# Side-chain changes in a minibinder against octaprenyl-diphosphate synthase

The target is bacterial octaprenyl-diphosphate synthase.

Target sequence: MVDESELRRGRQTANVAFGNAASVLVGDFLHSRAFQMMVAAGNPAAMRVLAEATSLIAEGEVLQLAHCHDSNVDEERYLQVIRYKTAKLFEAAARLGAVLGGGDDALESALGTYGGYLGTAFQIVDDMLDFSGDETEVGKRLGDDLAEGKPTLPLIYVLRHATPEQAAVVRQAIEQDGRALFPEVLAAVRASGALQRAQRLAERQVESAKEAIGALPDTKYKEALLEFALFAVQRTY

Starting binder sequence: MSLKKALLLFAYVIQNLVEFLQSSSSSDDEDDEDFEDLKEFMREVMDLSDDDDDDDDEDEELEEIEEKYSAFMERIRRRRRRR

The two are predicted to dock like this:
Amino acid sequence: MVDESELRRGRQTANVAFGNAASVLVGDFLHSRAFQMMVAAGNPAAMRVLAEATSLIAEGEVLQLAHCHDSNVDEERYLQVIRYKTAKLFEAAARLGAVLGGGDDALESALGTYGGYLGTAFQIVDDMLDFSGDETEVGKRLGDDLAEGKPTLPLIYVLRHATPEQAAVVRQAIEQDGRALFPEVLAAVRASGALQRAQRLAERQVESAKEAIGALPDTKYKEALLEFALFAVQRTY
Amino acid sequence: MSLKKALLLFAYVIQNLVEFLQSSSSSDDEDDEDFEDLKEFMREVMDLSDDDDDDDDEDEELEEIEEKYSAFMERIRRRRRRR
């Protein structure tokens, strides 16, 4: 019989090694050789950005798990999750870029706010893509979301704005591992205007992102950021 | 384009914007070349993102992006030395 103390000690050793690897893996979203050089040199701003992002992303993951199988999650709760989980990644990326470029706190903050709104828009559109493509691809992506009980924004809009019959199908699918219900859920989402509502919310995030950097000097680089924000809410099909 | 690649591209674009804003240089011709090189870098990254490879080799793609960025930055740095 295996000694539980030895298994736990081995797990602790792996956890210490994986702790260092987790720091590198979180950096994969912000990673560059320039960033590694700044971390190695002990740049306090870069280290602060990474630490804050890691903490908030972890909180977002916990919050998302708490929402699984809960058909009462509303738009505000959904946005709270993606702001911590995804928007903070984009905010951190923007803050890191500002630090690497030698920007001051005000520039870092403005670009960070821009990044947060951009990341929110990106995640909304990504959730909408679960409902795009041929039926096989939709079945996999939407089916996986339903199996996990994830209340994504289009589903929330069906629950709130569609007919009682459509809402009941989506509620059952979220609460009861409704992978097999994906055709009915897909039909409800497409018929109810939920995707159009989600698109409008994503577009509002892009407008907020543009406002966040509106005071920056008018340069070709700023124009590129404004075009990137437009890309976040447009399909590239 | 995956979120990881979008995030990395985003951070690099921001870095170049900020470096431009911190520069005391007033040479518009060199700034135009730097920006055109940035656009080419972005185009190359977007081409990698459209690759239909469905393997779990995202780490290799991120390494390619980093190599392309390093080459881009060396070109910018060399041009600023005017050689």
């Amino acid at each position: 019989m295996v000694d539980e103390s030895e298994l736990r000690r081995g797990r602790q050793t792996a956890n210490v090694a994986f702790g260092n690897a987790a720091s590198v893996l979180v950096g994969d979203f912000l990673h560059s050789r320039a960033f590694q050089m700044m971390v190695a040199a002990g740049n306090p701003a870069a280290m602060r950005v990474l630490a804050e992002a890691t903490s908030l992303i972890a909180e977002g993951e916990v919050l998302q798990l708490a929402h699984c199988h809960d058909s009462n999650v509303d738009e505000e709760r959904y946005l709270q999750v993606i702001r911590y989980k995804t928007a903070k990644l984009f905010e951190a990326a923007a803050r890191l870029g500002a630090v690497l470029g030698g920007g001051d706190d005000a520039l870092e903050s403005a670009l960070g706010t821009y990044g947060g709104y951009l990341g929110t828009a990106f995640q909304i559109v990504d959730d909408m893509l679960d409902f795009s493509g041929d039926e096989t691809e939709v079945g996999k992506r939407l089916g996986d979301d339903l199996a996990e009980g994830k209340p994504t924004l289009p589903l929330i809009y069906v629950l709130r704005h569609a007919t009682p019959e459509q809402a009941a199908v989506v509620r059952q699918a979220i609460e009861q591992d409704g992978r097999a219900l994906f055709p009915e859920v897909l039909a409800a989402v497409r018929a109810s205007g939920a995707l159009q509502r989600a698109q409008r919310l994503a577009e509002r995030q892009v407008e907020s992102a543009k406002e966040a950097i509106g005071a920056l000097p008018d340069t070709k680089y700023k124009e590129a950021l404004l075009e990137f924000a437009l890309f976040a809410v447009q399909r590239t099909y | 384009m995956s979120l990881k690649k979008a995030l990395l591209l985003f951070a690099y674009v921001i870095q170049n914007l900020v470096e431009f804003l911190q520069s005391s240089s007033s040479s518009d011709d060199e700034d135009d070349e730097d920006f055109e090189d940035l656009k080419e870098f972005m185009r190359e990254v977007m081409d990698l993102s459209d690759d239909d490879d469905d393997d779990d080799d995202e780490d290799e793609e991120l390494e390619e992006i980093e190599e392309k960025y390093s080459a881009f930055m060396e070109r910018i740095r060399r041009r600023r030395r005017r050689r």

All structures and binding outcomes described here are computed predictions, and none has been measured.

## Design 1: L9K

The starting binder is the first incumbent, the best design so far. Its L9, in helix 1, only grazes target F228, and the change replaces it with lysine.

Predicted binding is greatly reduced, and the model finds no reliable pose. A positive charge may be poorly tolerated beside this hydrophobic part of the target, even at a position that makes so little contact.

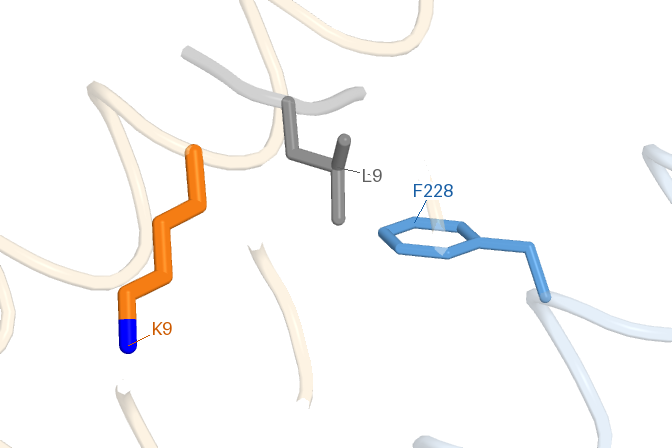
L9K is shown near target F228, with the old side chain in gray, the new one in orange and target residues in blue. In every panel, a dashed line is a polar contact in that particular model; a bond that most other predictions lack is treated as absent in the text.

## Design 2: K4F

Binder K4, near the start of helix 1, lightly touches target D28. Phenylalanine puts an aromatic ring in place of its flexible, charged side chain.

The result is a large reduction in predicted binding, with no dependable placement of the binder. Lysine plausibly complements the nearby aspartate, whereas a bulky ring offers that charge no partner. The original contact is faint, however, and may not account for the whole loss.

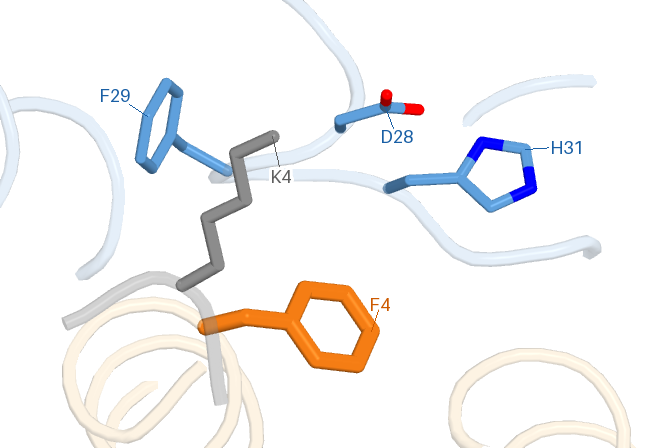
K4F is laid onto the earlier design's pose, with target D28, F29 and H31.

## Design 3: L9T

Binder L9, with its marginal contact to target F228, now becomes the smaller, polar threonine.

Predicted binding is essentially unchanged, so the incumbent stays. T9 packs against target F228 in a shifted pose. Binder L3 gains target T86 and Q123, and binder F35 gains target E223, while binder A11, V13 and Q15 lose target A93, L225 and G97, respectively. These gains and losses may cancel. Since threonine is tolerated, the trouble with lysine is probably its charge or length more than the removal of leucine.

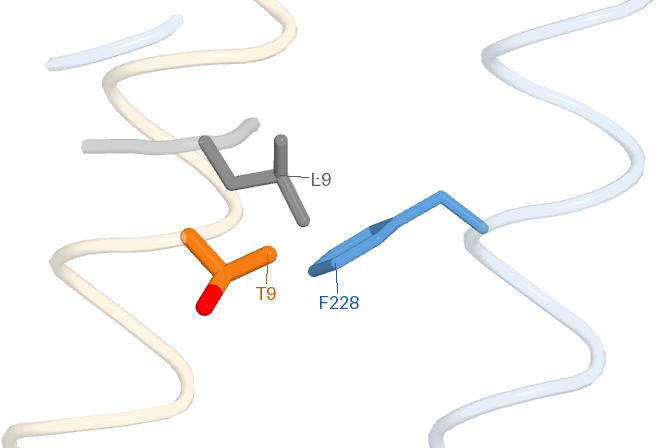
L9T is shown with target F228.

## Design 4: I14F

Binder I14, midway along helix 1, sits against target A94, G97, L111 and L225. Phenylalanine keeps the position hydrophobic but enlarges it.

This change reduces predicted binding and leaves the pose uncertain. Alanine and glycine let a neighboring helix come very close, and isoleucine may already fill the space between them and the leucines. A rigid ring could hold the two surfaces apart.

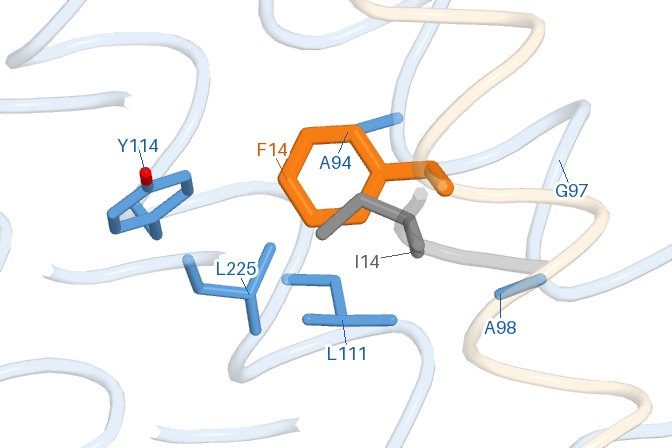
I14F is shown among target A94, G97, A98, L111, Y114 and L225.

## Design 5: L21F

Toward the end of helix 1, binder L21 rests on target L107 and P217. It too is changed to phenylalanine.

The design is about level with the incumbent in predicted binding and is not kept. The pose shifts, and F21 contacts target Y221 instead. Binder L3 gains target T86 and binder V18 gains target G97, but binder A11, V13 and I14 each lose a contact. Binder D52 also approaches the like charge of target E137. The ring seems to find an alternative resting place without any net benefit.

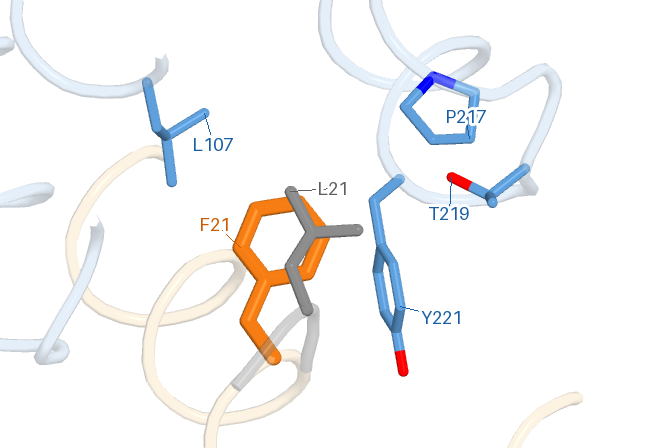
L21F is shown with target L107, P217, T219 and Y221.

## Design 6: Y12N

Binder Y12 lies in helix 1 and has no consistent contact with the target. Asparagine makes it smaller and more polar.

Predicted binding is sharply reduced, and no trustworthy pose emerges. The contacts do not explain this. Asparagine is a poor helix former, so it may unsettle the helix that carries most of the interface, or the tyrosine may support the binder's own fold.

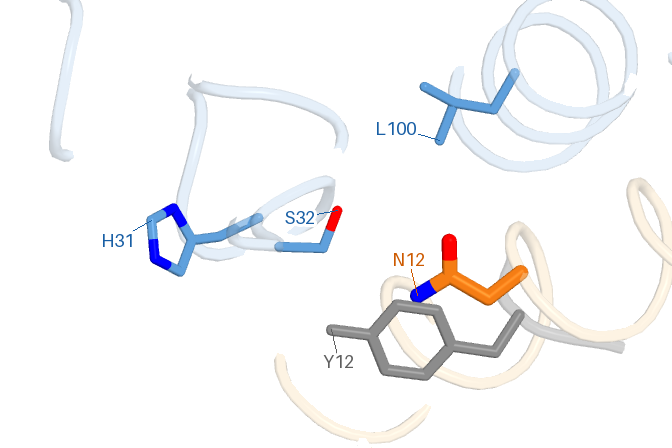
Y12N is laid onto the earlier design's pose, with target H31, S32 and L100.

## Design 7: L7A

Binder L7, in helix 1, packs against target L89 and F90. Alanine trims it to a methyl group.

Predicted binding is improved, and L7A becomes the incumbent. A7 still touches both target residues, and the neighboring binder A6 now reaches target F90 as well. Leucine was probably larger than this spot needs. Alanine suits a helix and may let this one settle closer to the target.

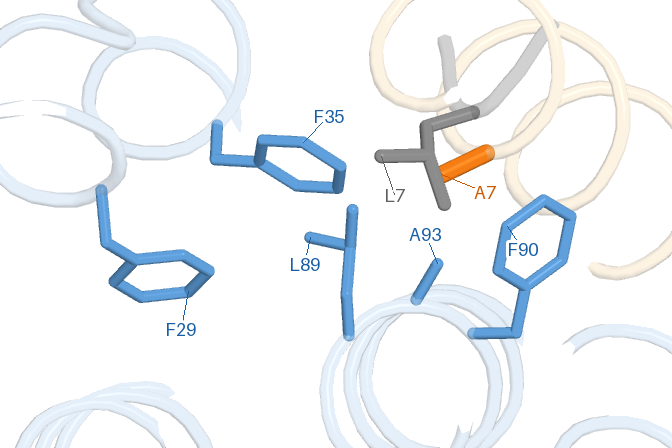
L7A is shown with target F29, F35, L89, F90 and A93.

## Design 8: L38V

In helix 2 of the L7A incumbent, binder L38 leans on target Y221. Valine is shorter and branches closer to the backbone.

With valine, predicted binding is greatly reduced and the model cannot place the binder with confidence. Binder N16, L17, F20 and F35 also contact target Y221 in the starting design, so the shorter side chain may open a gap in a shared cluster. Valine's weaker preference for helices could add to the cost.

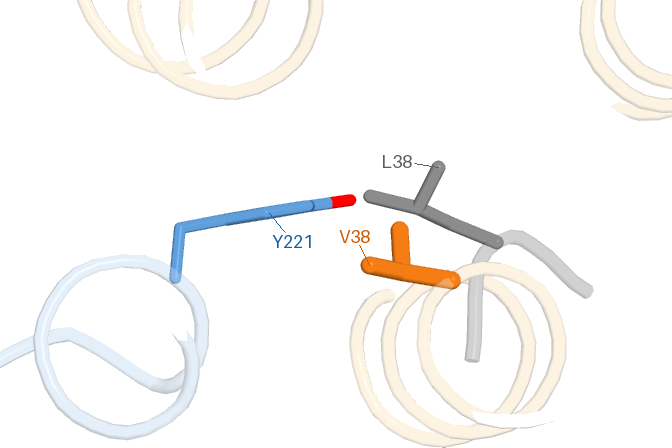
L38V is shown with target Y221.

## Design 9: L17I

Binder L17, in helix 1, also contacts target Y221 in the incumbent. Isoleucine has the same size but moves the branch next to the backbone.

Predicted binding is reduced. I17 touches target Y221 and L225, binder D31 gains a backbone hydrogen bond to target K220, and binder M42 and M46 reach target F228 and F231, respectively. Meanwhile, binder V13 loses target L225, I14 loses target A98 and N16 loses target Y221. The altered branching may disturb the seating of helix 1, at a cost that the new contacts do not repay.

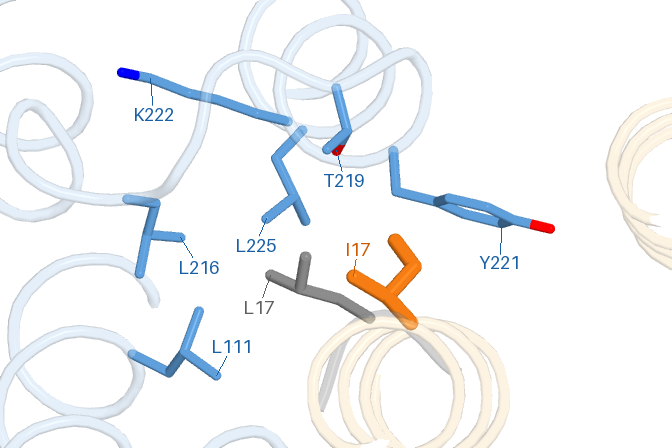
L17I is shown with target L111, L216, T219, Y221, K222 and L225.

## Design 10: E66L

Binder E66, in helix 3, lies against target A34 and M37. Leucine replaces its acidic side chain with a hydrophobic one.

A large reduction in predicted binding follows. L66 keeps target A34 and trades M37 for R33, while binder V18 gains target G102. These modest differences do not explain the size of the loss. Glutamate may suit a partly exposed position near the target's arginine, although no salt bridge between them is seen.

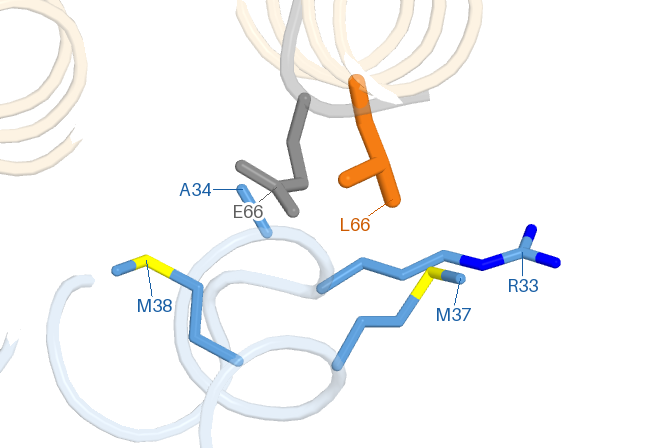
E66L is shown with target R33, A34, M37 and M38.

## Design 11: A7M

The incumbent's A7 touches target L89 and F90. Methionine gives this position a long, flexible hydrophobic side chain.

Predicted binding is reduced by a wide margin. M7 keeps both contacts and adds target F29, but the pose shifts. Binder Y12, L17 and M46 gain target R33, L225 and F231, respectively, while binder L8, I14 and Q15 lose target F35, A98 and G97. Alanine outperforms both leucine and methionine here, which suggests that bulk at position 7 prevents helix 1 from lying snugly against the target.

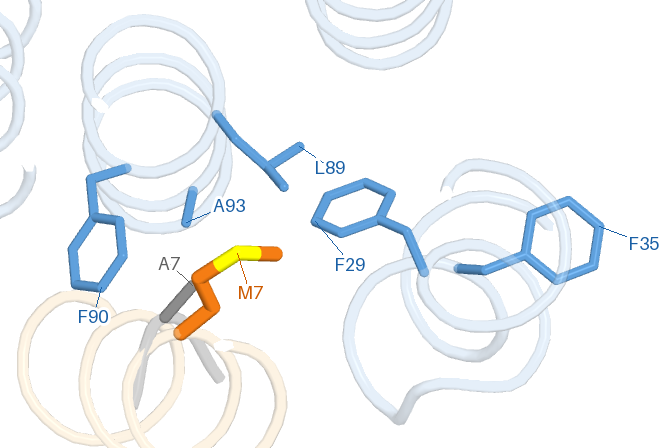
A7M is shown with target F29, F35, L89, F90 and A93.

## Design 12: F10L

Binder F10, in helix 1, fills a hydrophobic site formed by target F90, A94, Y114, G115, L118, L225 and F228. Leucine is smaller and lacks the ring.

This change improves predicted binding, making L7A/F10L the incumbent. L10 gives up target G115 and L225 but keeps the rest. Binder L17 now reaches target L225, and binder M46 reaches target F228. Leucine may fill the site with less crowding and let other side chains close in, so fit appears to matter more than how many residues one side chain touches.

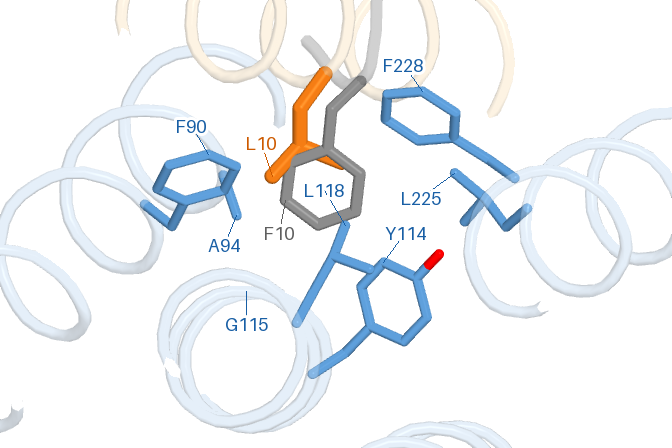
F10L is shown among target F90, A94, Y114, G115, L118, L225 and F228.

## Design 13: F20M

Binder F20, late in helix 1, covers target T219 and Y221. Methionine replaces its ring with a flexible chain.

Predicted binding is about the same, and the incumbent stands. M20 keeps only target Y221, which binder L21 now also touches. Binder L3, L10 and V13 lose target T86, Y114 and L225, respectively. Nonpolar cover for the target's tyrosine seems sufficient here, with no strict need for a ring.

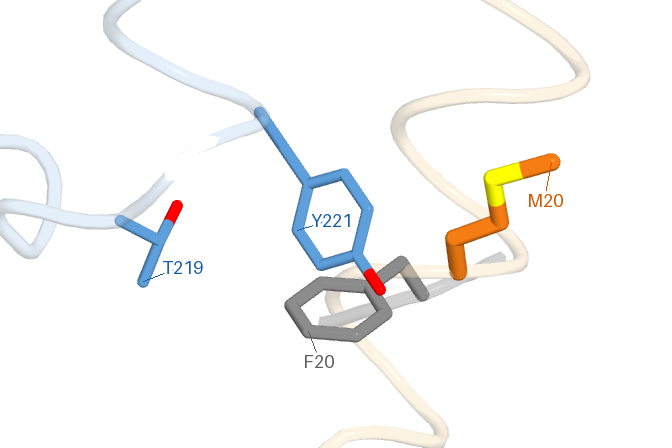
F20M is shown with target T219 and Y221.

## Design 14: D59N

Binder D59, in helix 3, makes no lasting contact with the target. Asparagine removes its charge while preserving its size.

The change leaves predicted binding effectively unchanged and is not carried forward. N59 likewise has no steady partner, and binder K4 loses its contact with target D28. This aspartate probably contributes little, and that particular lysine contact appears dispensable.

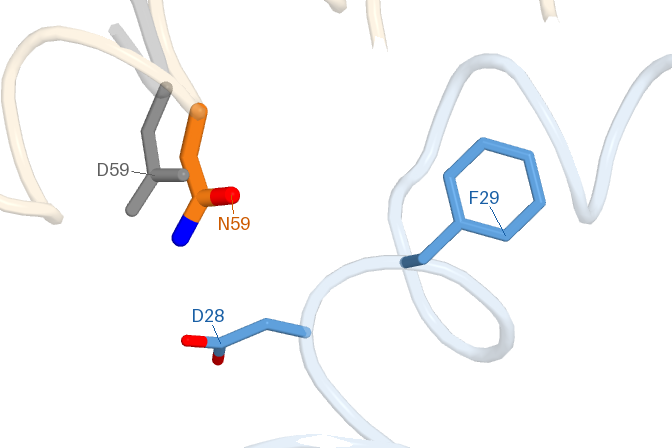
D59N is shown with target D28 and F29.

## Design 15: D55E

Binder D55, also in helix 3, has no regular partner on the target. Glutamate lengthens the side chain and keeps the charge.

Again, predicted binding is much the same, and the incumbent is retained. E55 remains out of contact, as is plausible for a conservative change away from the interface.

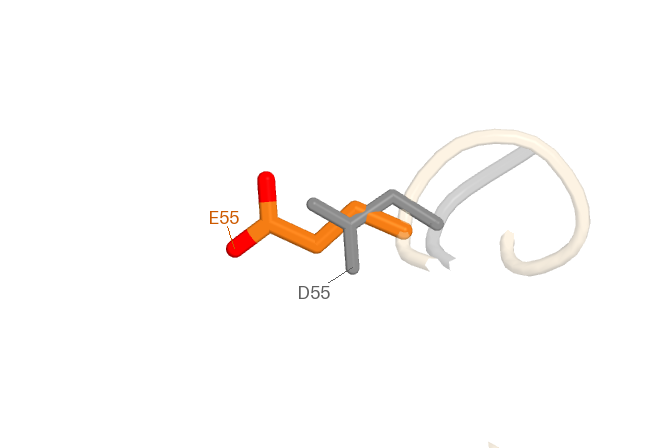
D55E is shown with no target residue close enough to be drawn.

## The final design

The best design overall is L7A/F10L. Its predicted binding is greatly improved over the start, and its interface is modelled with confidence.

Final binder sequence: MSLKKAALLLAYVIQNLVEFLQSSSSSDDEDDEDFEDLKEFMREVMDLSDDDDDDDDEDEELEEIEEKYSAFMERIRRRRRRR

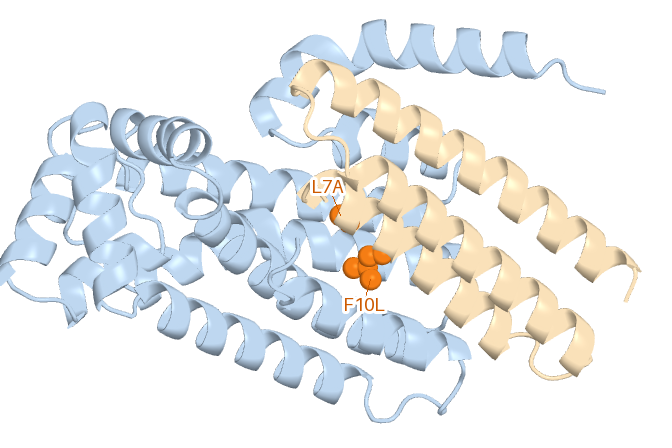
The whole final complex is shown with the target in pale blue, the binder in pale orange and the side chains that differ from the start as orange spheres.

## What this target wants from a binder

The predictions favor a hydrophobic face on helix 1 that fits closely without excess bulk. Binder position 7 does best with alanine against target L89 and F90. Position 10 prefers leucine to phenylalanine among target F90, A94, Y114, L118 and F228, and position 14 prefers isoleucine to phenylalanine beside target A94 and G97. Binder L3, A11, V13 and V18 extend this face, though alternatives to them are untested.

Around target Y221, the predictions favor leucine at binder positions 17 and 38 over the replacements that branch next to the backbone. Binder F35 joins this cluster, and binder D32 forms a salt bridge with target K220 at its edge. Nearby, position 20 tolerates methionine and position 21 tolerates phenylalanine.

At the margins, the predictions favor keeping binder K4, Y12 and E66, and they tolerate threonine at position 9 but not lysine. Conservative changes at positions 55 and 59 make little difference. The main things to avoid are crowding the close-packed face of helix 1, shortening binder L38, and assuming that a residue with little target contact is free to change.